# Designing a minibinder against ribosomal protein uL23

A lone phenylalanine stands out among the lysines and arginines at this site on uL23, a protein of the bacterial large ribosomal subunit. Its partner here is a 91-residue minibinder. The structures and effects on binding below are computed guesses, presumably sensible ones, and nothing has been measured.

Target sequence: MDPYSIIINPVVTEKSTLLQEKGKYTFDVYKSSSKTDIIRAVENVFDVKVDSVNTFNIKGKTRRVGRNLAKRPDKKRAIVTLKSGESIQLFEGT

Starting binder: GEEYVYEKFAFVIEMVGDLLGLSFDLSVDGDYFYIKFTNPKNGNTAYLKFRLDIDEENDKVDIKLIKKKVESKEDKEVIEEFANRFIELMQ

This is the structural model for those sequences.
Amino acid sequence: MDPYSIIINPVVTEKSTLLQEKGKYTFDVYKSSSKTDIIRAVENVFDVKVDSVNTFNIKGKTRRVGRNLAKRPDKKRAIVTLKSGESIQLFEGT
Amino acid sequence: GEEYVYEKFAFVIEMVGDLLGLSFDLSVDGDYFYIKFTNPKNGNTAYLKFRLDIDEENDKVDIKLIKKKVESKEDKEVIEEFANRFIELMQ
């Protein structure tokens, strides 16, 4: 599995930025990826050491659009905790 | 909005889980939130199910614990502490 295919994009929000202060980084990831897949991908892509990963599987809601039903896509996010002294530069700021 | 509630949820569970030394996997399906905990010291698991009713118009959430299953007696207190802290912090 290509590591760049596992990591879809970083998630940068007010809350995820607070987590970065604790060495924790949030990514949208491929929904079928395992914690092991995510660890390998992050370590390869960013050249860092990972301590742990927690995952969030968000099942897409079905909504009414007129008389039809539409389903939002499922999402998986990972919060990756790096080993002490490691960091990932996602943005330098505005 | 709903995204803000999910982001707050992830932040709170990450902080409390980190404090209590637990790893977790969370699943959201409709109004139900399923949290599986793994204690890395012993590999035992625990399970919590919450119902969250999100009022997007007022940015409010109502949280109810629906189910608790704890594999080992030694993890019972830490899982109960997690549930109490989570409910308090989310409100």

That phenylalanine is target F56. The binder's first strand pairs with the target strand carrying it, while the binder's first helix lies across the neighbouring surface and reaches target K15, L18 and L19. Each trial mutates the best design so far, called the template, and is compared with it. Mutations carry forward only when a variant becomes the new template.

## The paired strand and the helices

Trial 1, S23Q+V28D, is predicted to bind far worse. In the template, binder S23 only grazes the target, whereas V28 makes backbone hydrogen bonds with target N57 and K59 and rests against I58. The variant has no reliable docked position. A charge beside that isoleucine is a plausible cause, though the two mutations are not tested separately.

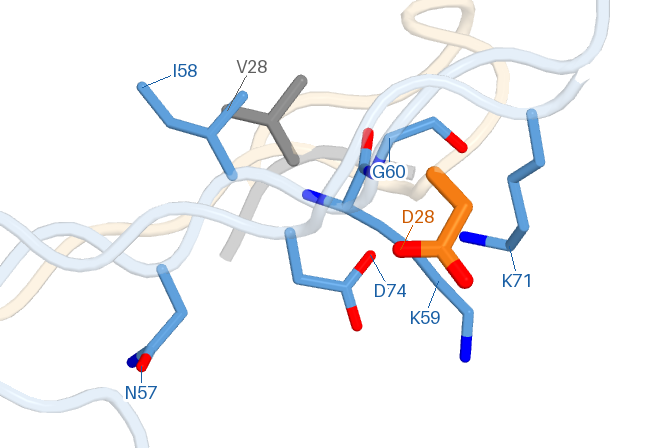
V28D laid onto the earlier design's pose near target N57, I58 and K59, with the old side chain gray, the new one orange and target residues blue. Each close-up shows one of several predicted models, with close polar atoms joined by dashes; only those that persist from model to model count as bonds in the text.

Trial 2, E7R+E14Y, scores far below the template. On the first helix, binder E7 originally touches target T13, and binder E14 lies against target I79, salt-bridges to K24 and hydrogen-bonds to N54. The variant cannot be placed with confidence. Removing both acids and adding an arginine probably suits this positively charged surface poorly.

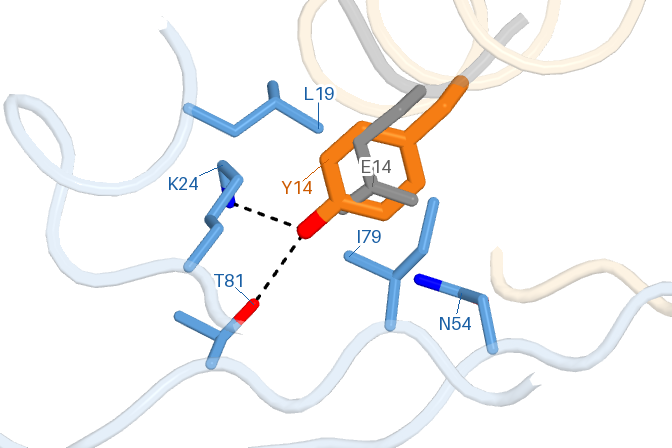
E14Y with target L19, K24, N54, I79 and T81.

Trial 3, R85M, is predicted to be harmless, with no gain. The position is on the binder's second helix, where neither arginine nor methionine keeps contact with the target.

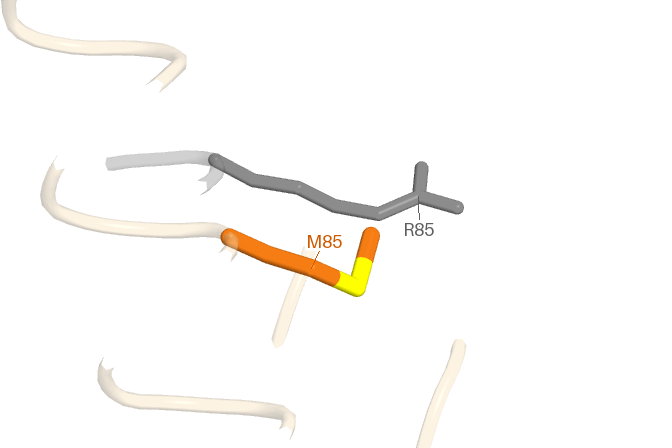
R85M, with no target residue near enough to draw.

In trial 4, F11H leaves the modelled interaction about as strong as before. Binder F11 nestles against target K15, L18 and L19, while the smaller, more polar histidine only brushes K15. Shifts elsewhere may compensate: binder E2 loses its salt bridge to target K61, but binder F24 gains a backbone hydrogen bond with target T55.

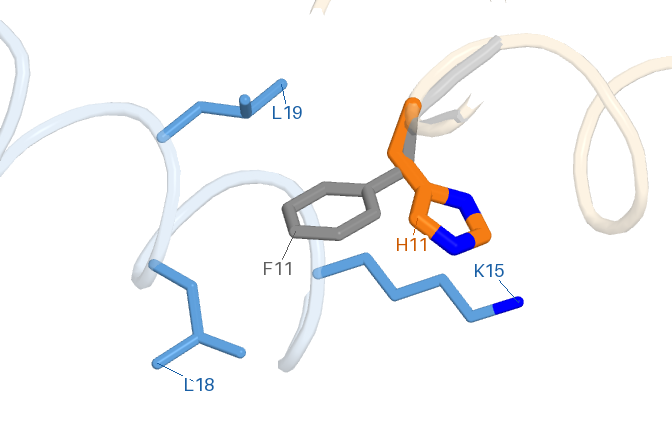
F11H beside target K15, L18 and L19.

Trial 5, D25R+D29Y, is predicted to be harmful. On the template's first strand, D25 forms a salt bridge with target K35 and a hydrogen bond with T55, and binder D29 leans on target K59. No dependable pose emerges for the variant. Arginine might repel K35, but the tyrosine could share the blame.

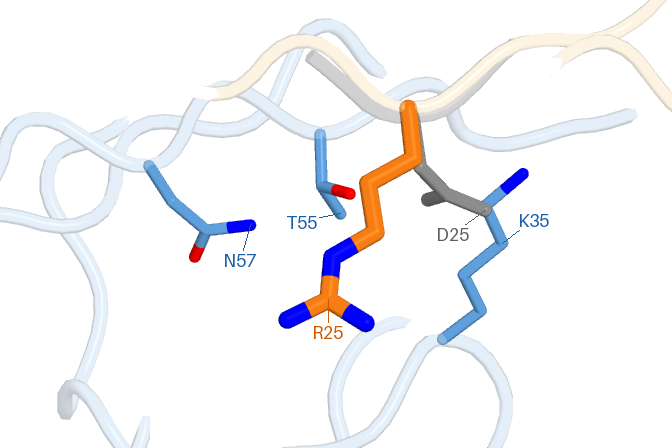
D25R with target K35, T55 and N57.

Trial 6, M15Y, scores about level with the template. The helix methionine sits against target K22, which the tyrosine hardly reaches. Among small shifts elsewhere, binder D29 gains a salt bridge with target K59. The K22 contact appears to be dispensable.

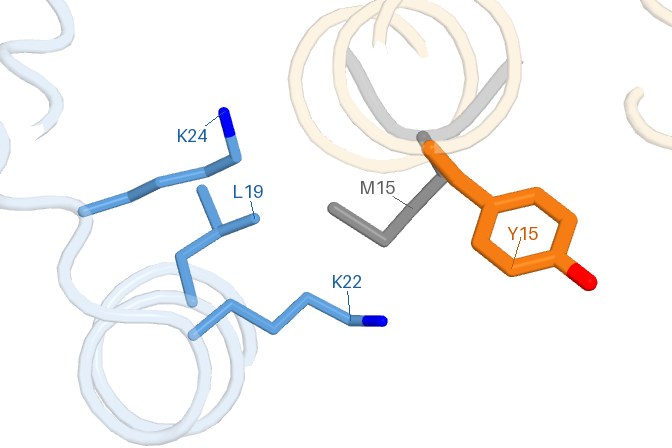
M15Y near target L19, K22 and K24.

## Around target F56 and T13

With F24W in trial 7, the modelled interaction gets much stronger, and this variant becomes the template. Binder F24, on the first strand, already contacts target N54 and F56. Tryptophan keeps those contacts and the backbone hydrogen bonds to target K35 and N54, and also reaches T55 and I79. The larger ring probably fills the space over the target's sheet more completely, outweighing the loss of binder E2's contacts with target K61.

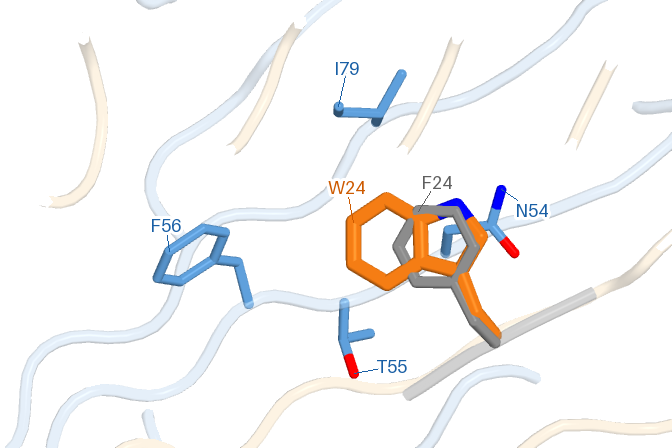
F24W with target N54, T55, F56 and I79.

Trial 8, L26A, makes no clear difference to predicted binding and is not kept. Alanine still touches target F56, and the pairing with target T55 and N57 survives, as it runs through the backbone. Binder F33, on the second strand, now meets F56 too, and binder E2 regains its salt bridge to target K61.

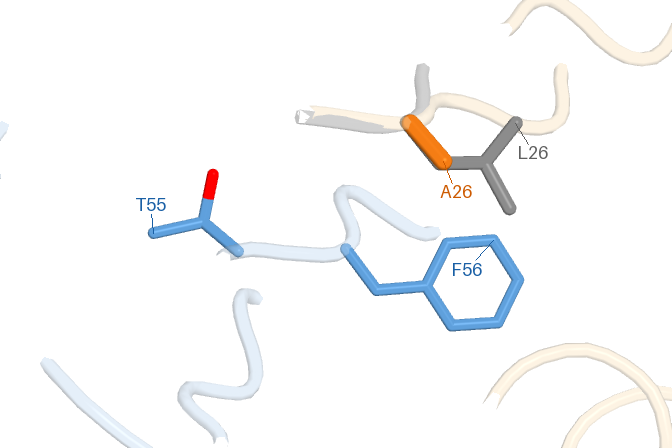
L26A beside target T55 and F56.

Trial 9, F9M+L26A, is predicted to bind better, so both mutations join W24 in the template. Helix residue M9 touches target F56, as F9 does. Binder F33 again reaches F56, the salt bridge from binder E2 to target K61 returns, and A26 adds a backbone hydrogen bond to target N57. Since L26A alone is neutral, the gain seems to need M9, by itself or together with alanine. A flexible methionine may let these side chains settle more closely around the target's ring.

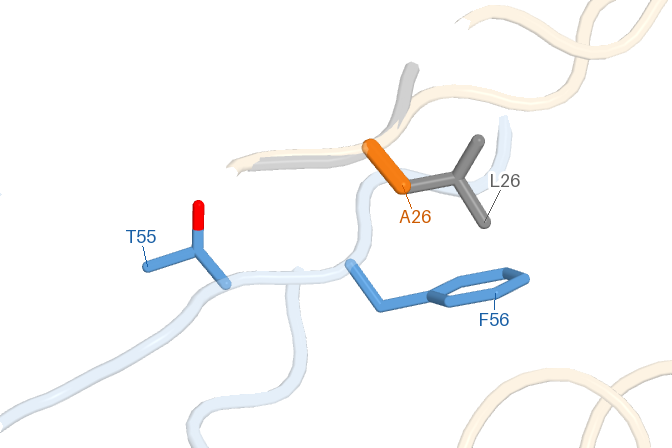
L26A, one mutation of the pair, with target T55 and F56.

Trial 10, E7Y, scores below the template. Binder E7 contacts only target T13, whereas tyrosine hydrogen-bonds to T13 and spreads across target V11, K15, S16 and R77 as well. The added contacts do not explain the drop. Losing a negative charge near lysine and arginine may cost more than the ring provides.

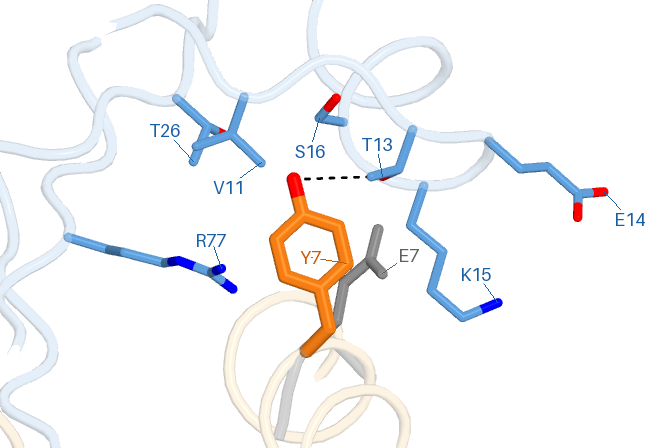
E7Y among target V11, T13, K15, S16 and R77.

In trial 11, A26I+S27G makes the modelled interaction much weaker. The strand pairing persists, and position 27 skims target N57 either way. Binder I26 touches target F56, but binder M9, W24 and F33 all lose it. The beta-branched isoleucine may push those neighbours away, which leucine here does not do to W24. Glycine may also loosen the strand, so the cause remains uncertain.

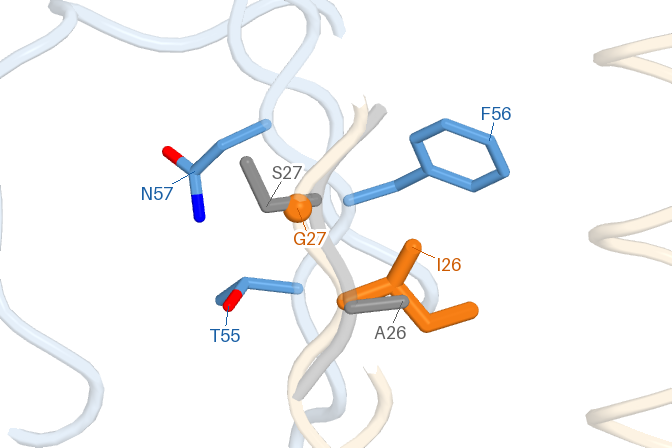
A26I+S27G alongside target T55, F56 and N57.

## The first helix and the flanks of the strand

Trial 12, L19E, is predicted to be neutral. Neither side chain at this position on the binder's first helix has a lasting target contact, so the added acid has no evident partner.

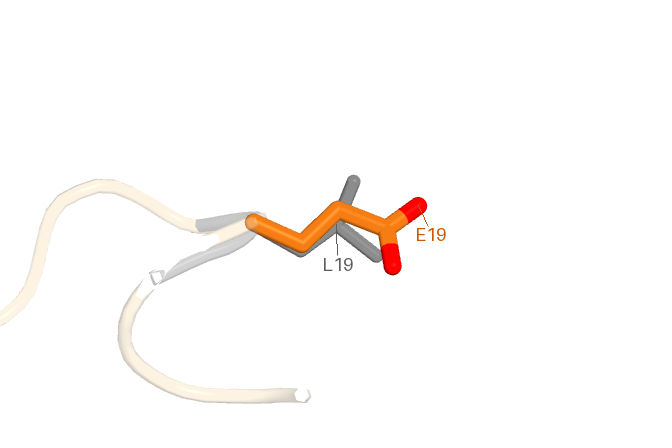
L19E, with no target residue within drawing range.

Trial 13, E14T+S27L, scores much like the template. Threonine gives up the salt bridge to target K24, the hydrogen bond to N54 and the contact with I79, resting instead against target L19 and K24. Binder W24 also loses target I79, while binder L27 makes fuller contact with target N57. Gains may offset losses, but the glutamate is apparently replaceable in this combination.

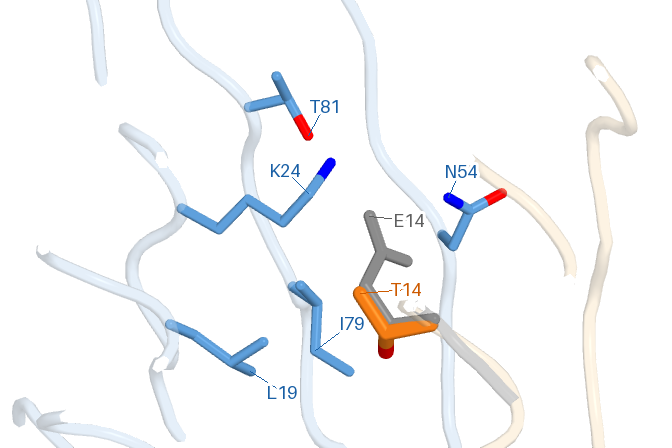
E14T with target L19, K24, N54 and I79.

Trial 14, F11I+D29L, is predicted to bind worse. Binder I11 keeps target K15 and L19 but misses L18, and binder L29 lies against target K59 as the aspartate does. New contacts from binder Y4 to target K15 do not make up the difference. Because histidine at position 11 loses more contact without penalty, removal of the acid near K59 is a reasonable suspect, though an unproven one.

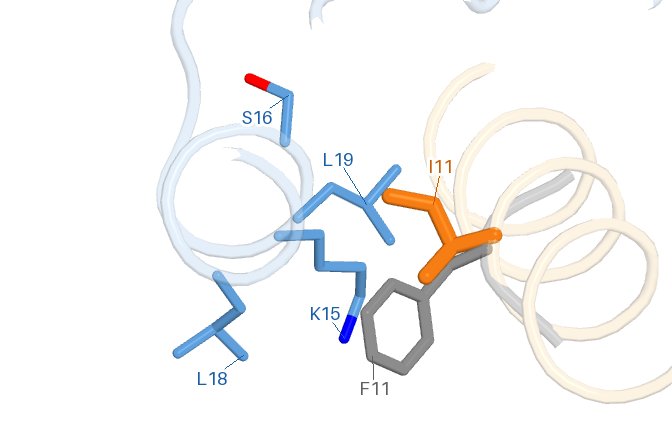
F11I beside target K15, S16, L18 and L19.

## The helix's N-terminal end

With E3P+E7D in trial 15, predicted binding is essentially unchanged. Proline drops the salt bridge from binder E3 to target R77. Binder D7 keeps its position's charge, hydrogen-bonds to target T13 and touches K15, while binder E2 finds target R63. Set beside E7Y, this fits a preference for an acid at position 7.

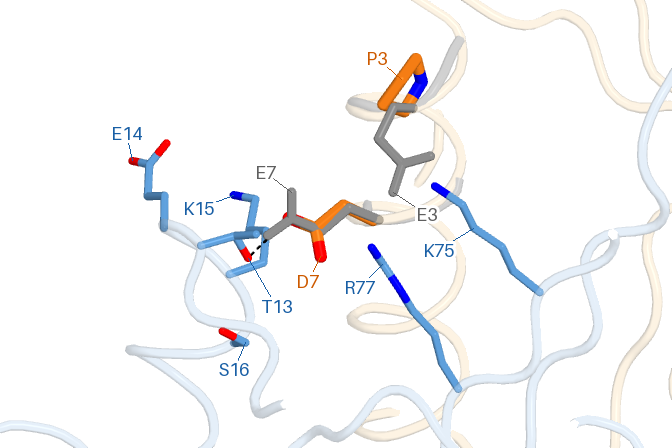
E3P+E7D near target T13, K15, K75 and R77.

Trial 16, E3Q, scores neither above nor below the template. The uncharged glutamine only grazes target R77, so the salt bridge it replaces probably contributes little, as is common for ion pairs exposed to water.

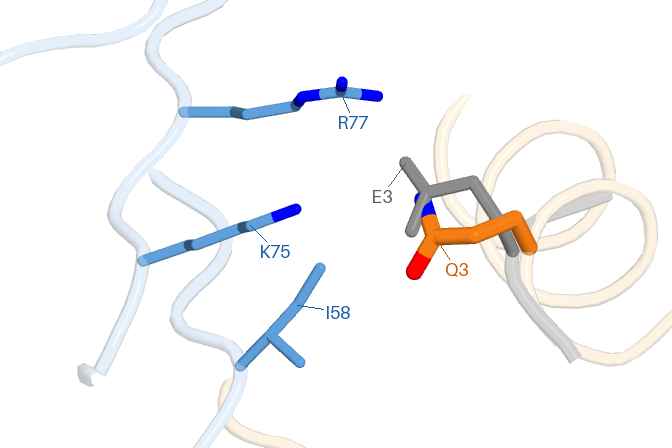
E3Q with target I58, K75 and R77.

In trial 17, E2D+I13L leaves the modelled interaction about the same. The shorter acid preserves the salt bridge with target K61. Further along the helix, binder L13 sits more fully against target F56 than I13 does, and binder D25 gains a hydrogen bond to the backbone of target T55. These conservative swaps bring no evident net benefit.

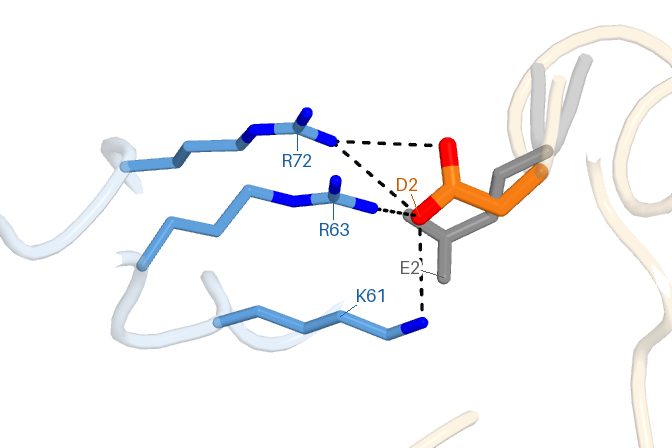
E2D near target K61, R63 and R72.

Trial 18, Y4E, is predicted to bind about as well as the template. Binder Y4 makes only glancing contact with target K15, and glutamate forms no steady contact despite its complementary charge.

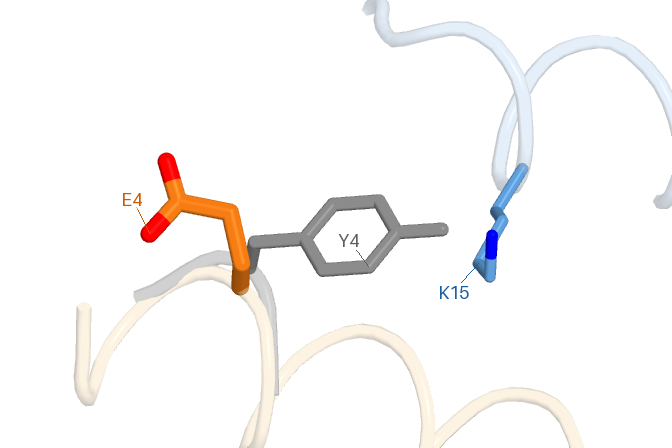
Y4E beside target K15.

## What this surface of uL23 wants

The best design overall is F9M+F24W+L26A, from trial 9. It scores far above the starting binder, and its interface is predicted with confidence.

Final binder: GEEYVYEKMAFVIEMVGDLLGLSWDASVDGDYFYIKFTNPKNGNTAYLKFRLDIDEENDKVDIKLIKKKVESKEDKEVIEEFANRFIELMQ

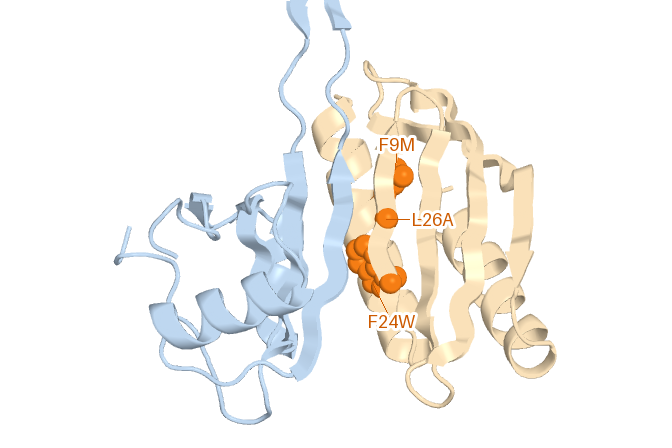
The final complex, with the target pale blue, the binder pale orange and side chains that differ from the start as orange spheres.

The predictions favor a binder strand paired through positions 26 and 28 with the backbone of target T55, N57 and K59, and a hydrophobic cluster around target F56. Tryptophan at binder position 24 gives the clearest single gain. Methionine at 9 with alanine at 26 adds to it, with binder A10 and F33 completing the cluster and V28 covering target I58.

Around that core, the predictions favor keeping acids at binder positions 7, 25 and 29, although the evidence for the last two comes from paired mutations. Binder E14 and D18 pair with target K24, but threonine at 14 is tolerated alongside L27. Positions 3, 4, 15, 19 and 85 accept the substitutions tried, and position 11 accepts histidine.

The changes to avoid are tyrosine at binder position 7 and the combinations that put a charge at 28, replace interface acids with arginine and tyrosine, or pair I26 with G27 or I11 with L29. Extra contacts alone do not guarantee better predicted binding: the favored designs fit closely around F56 while complementing the target's positive charge.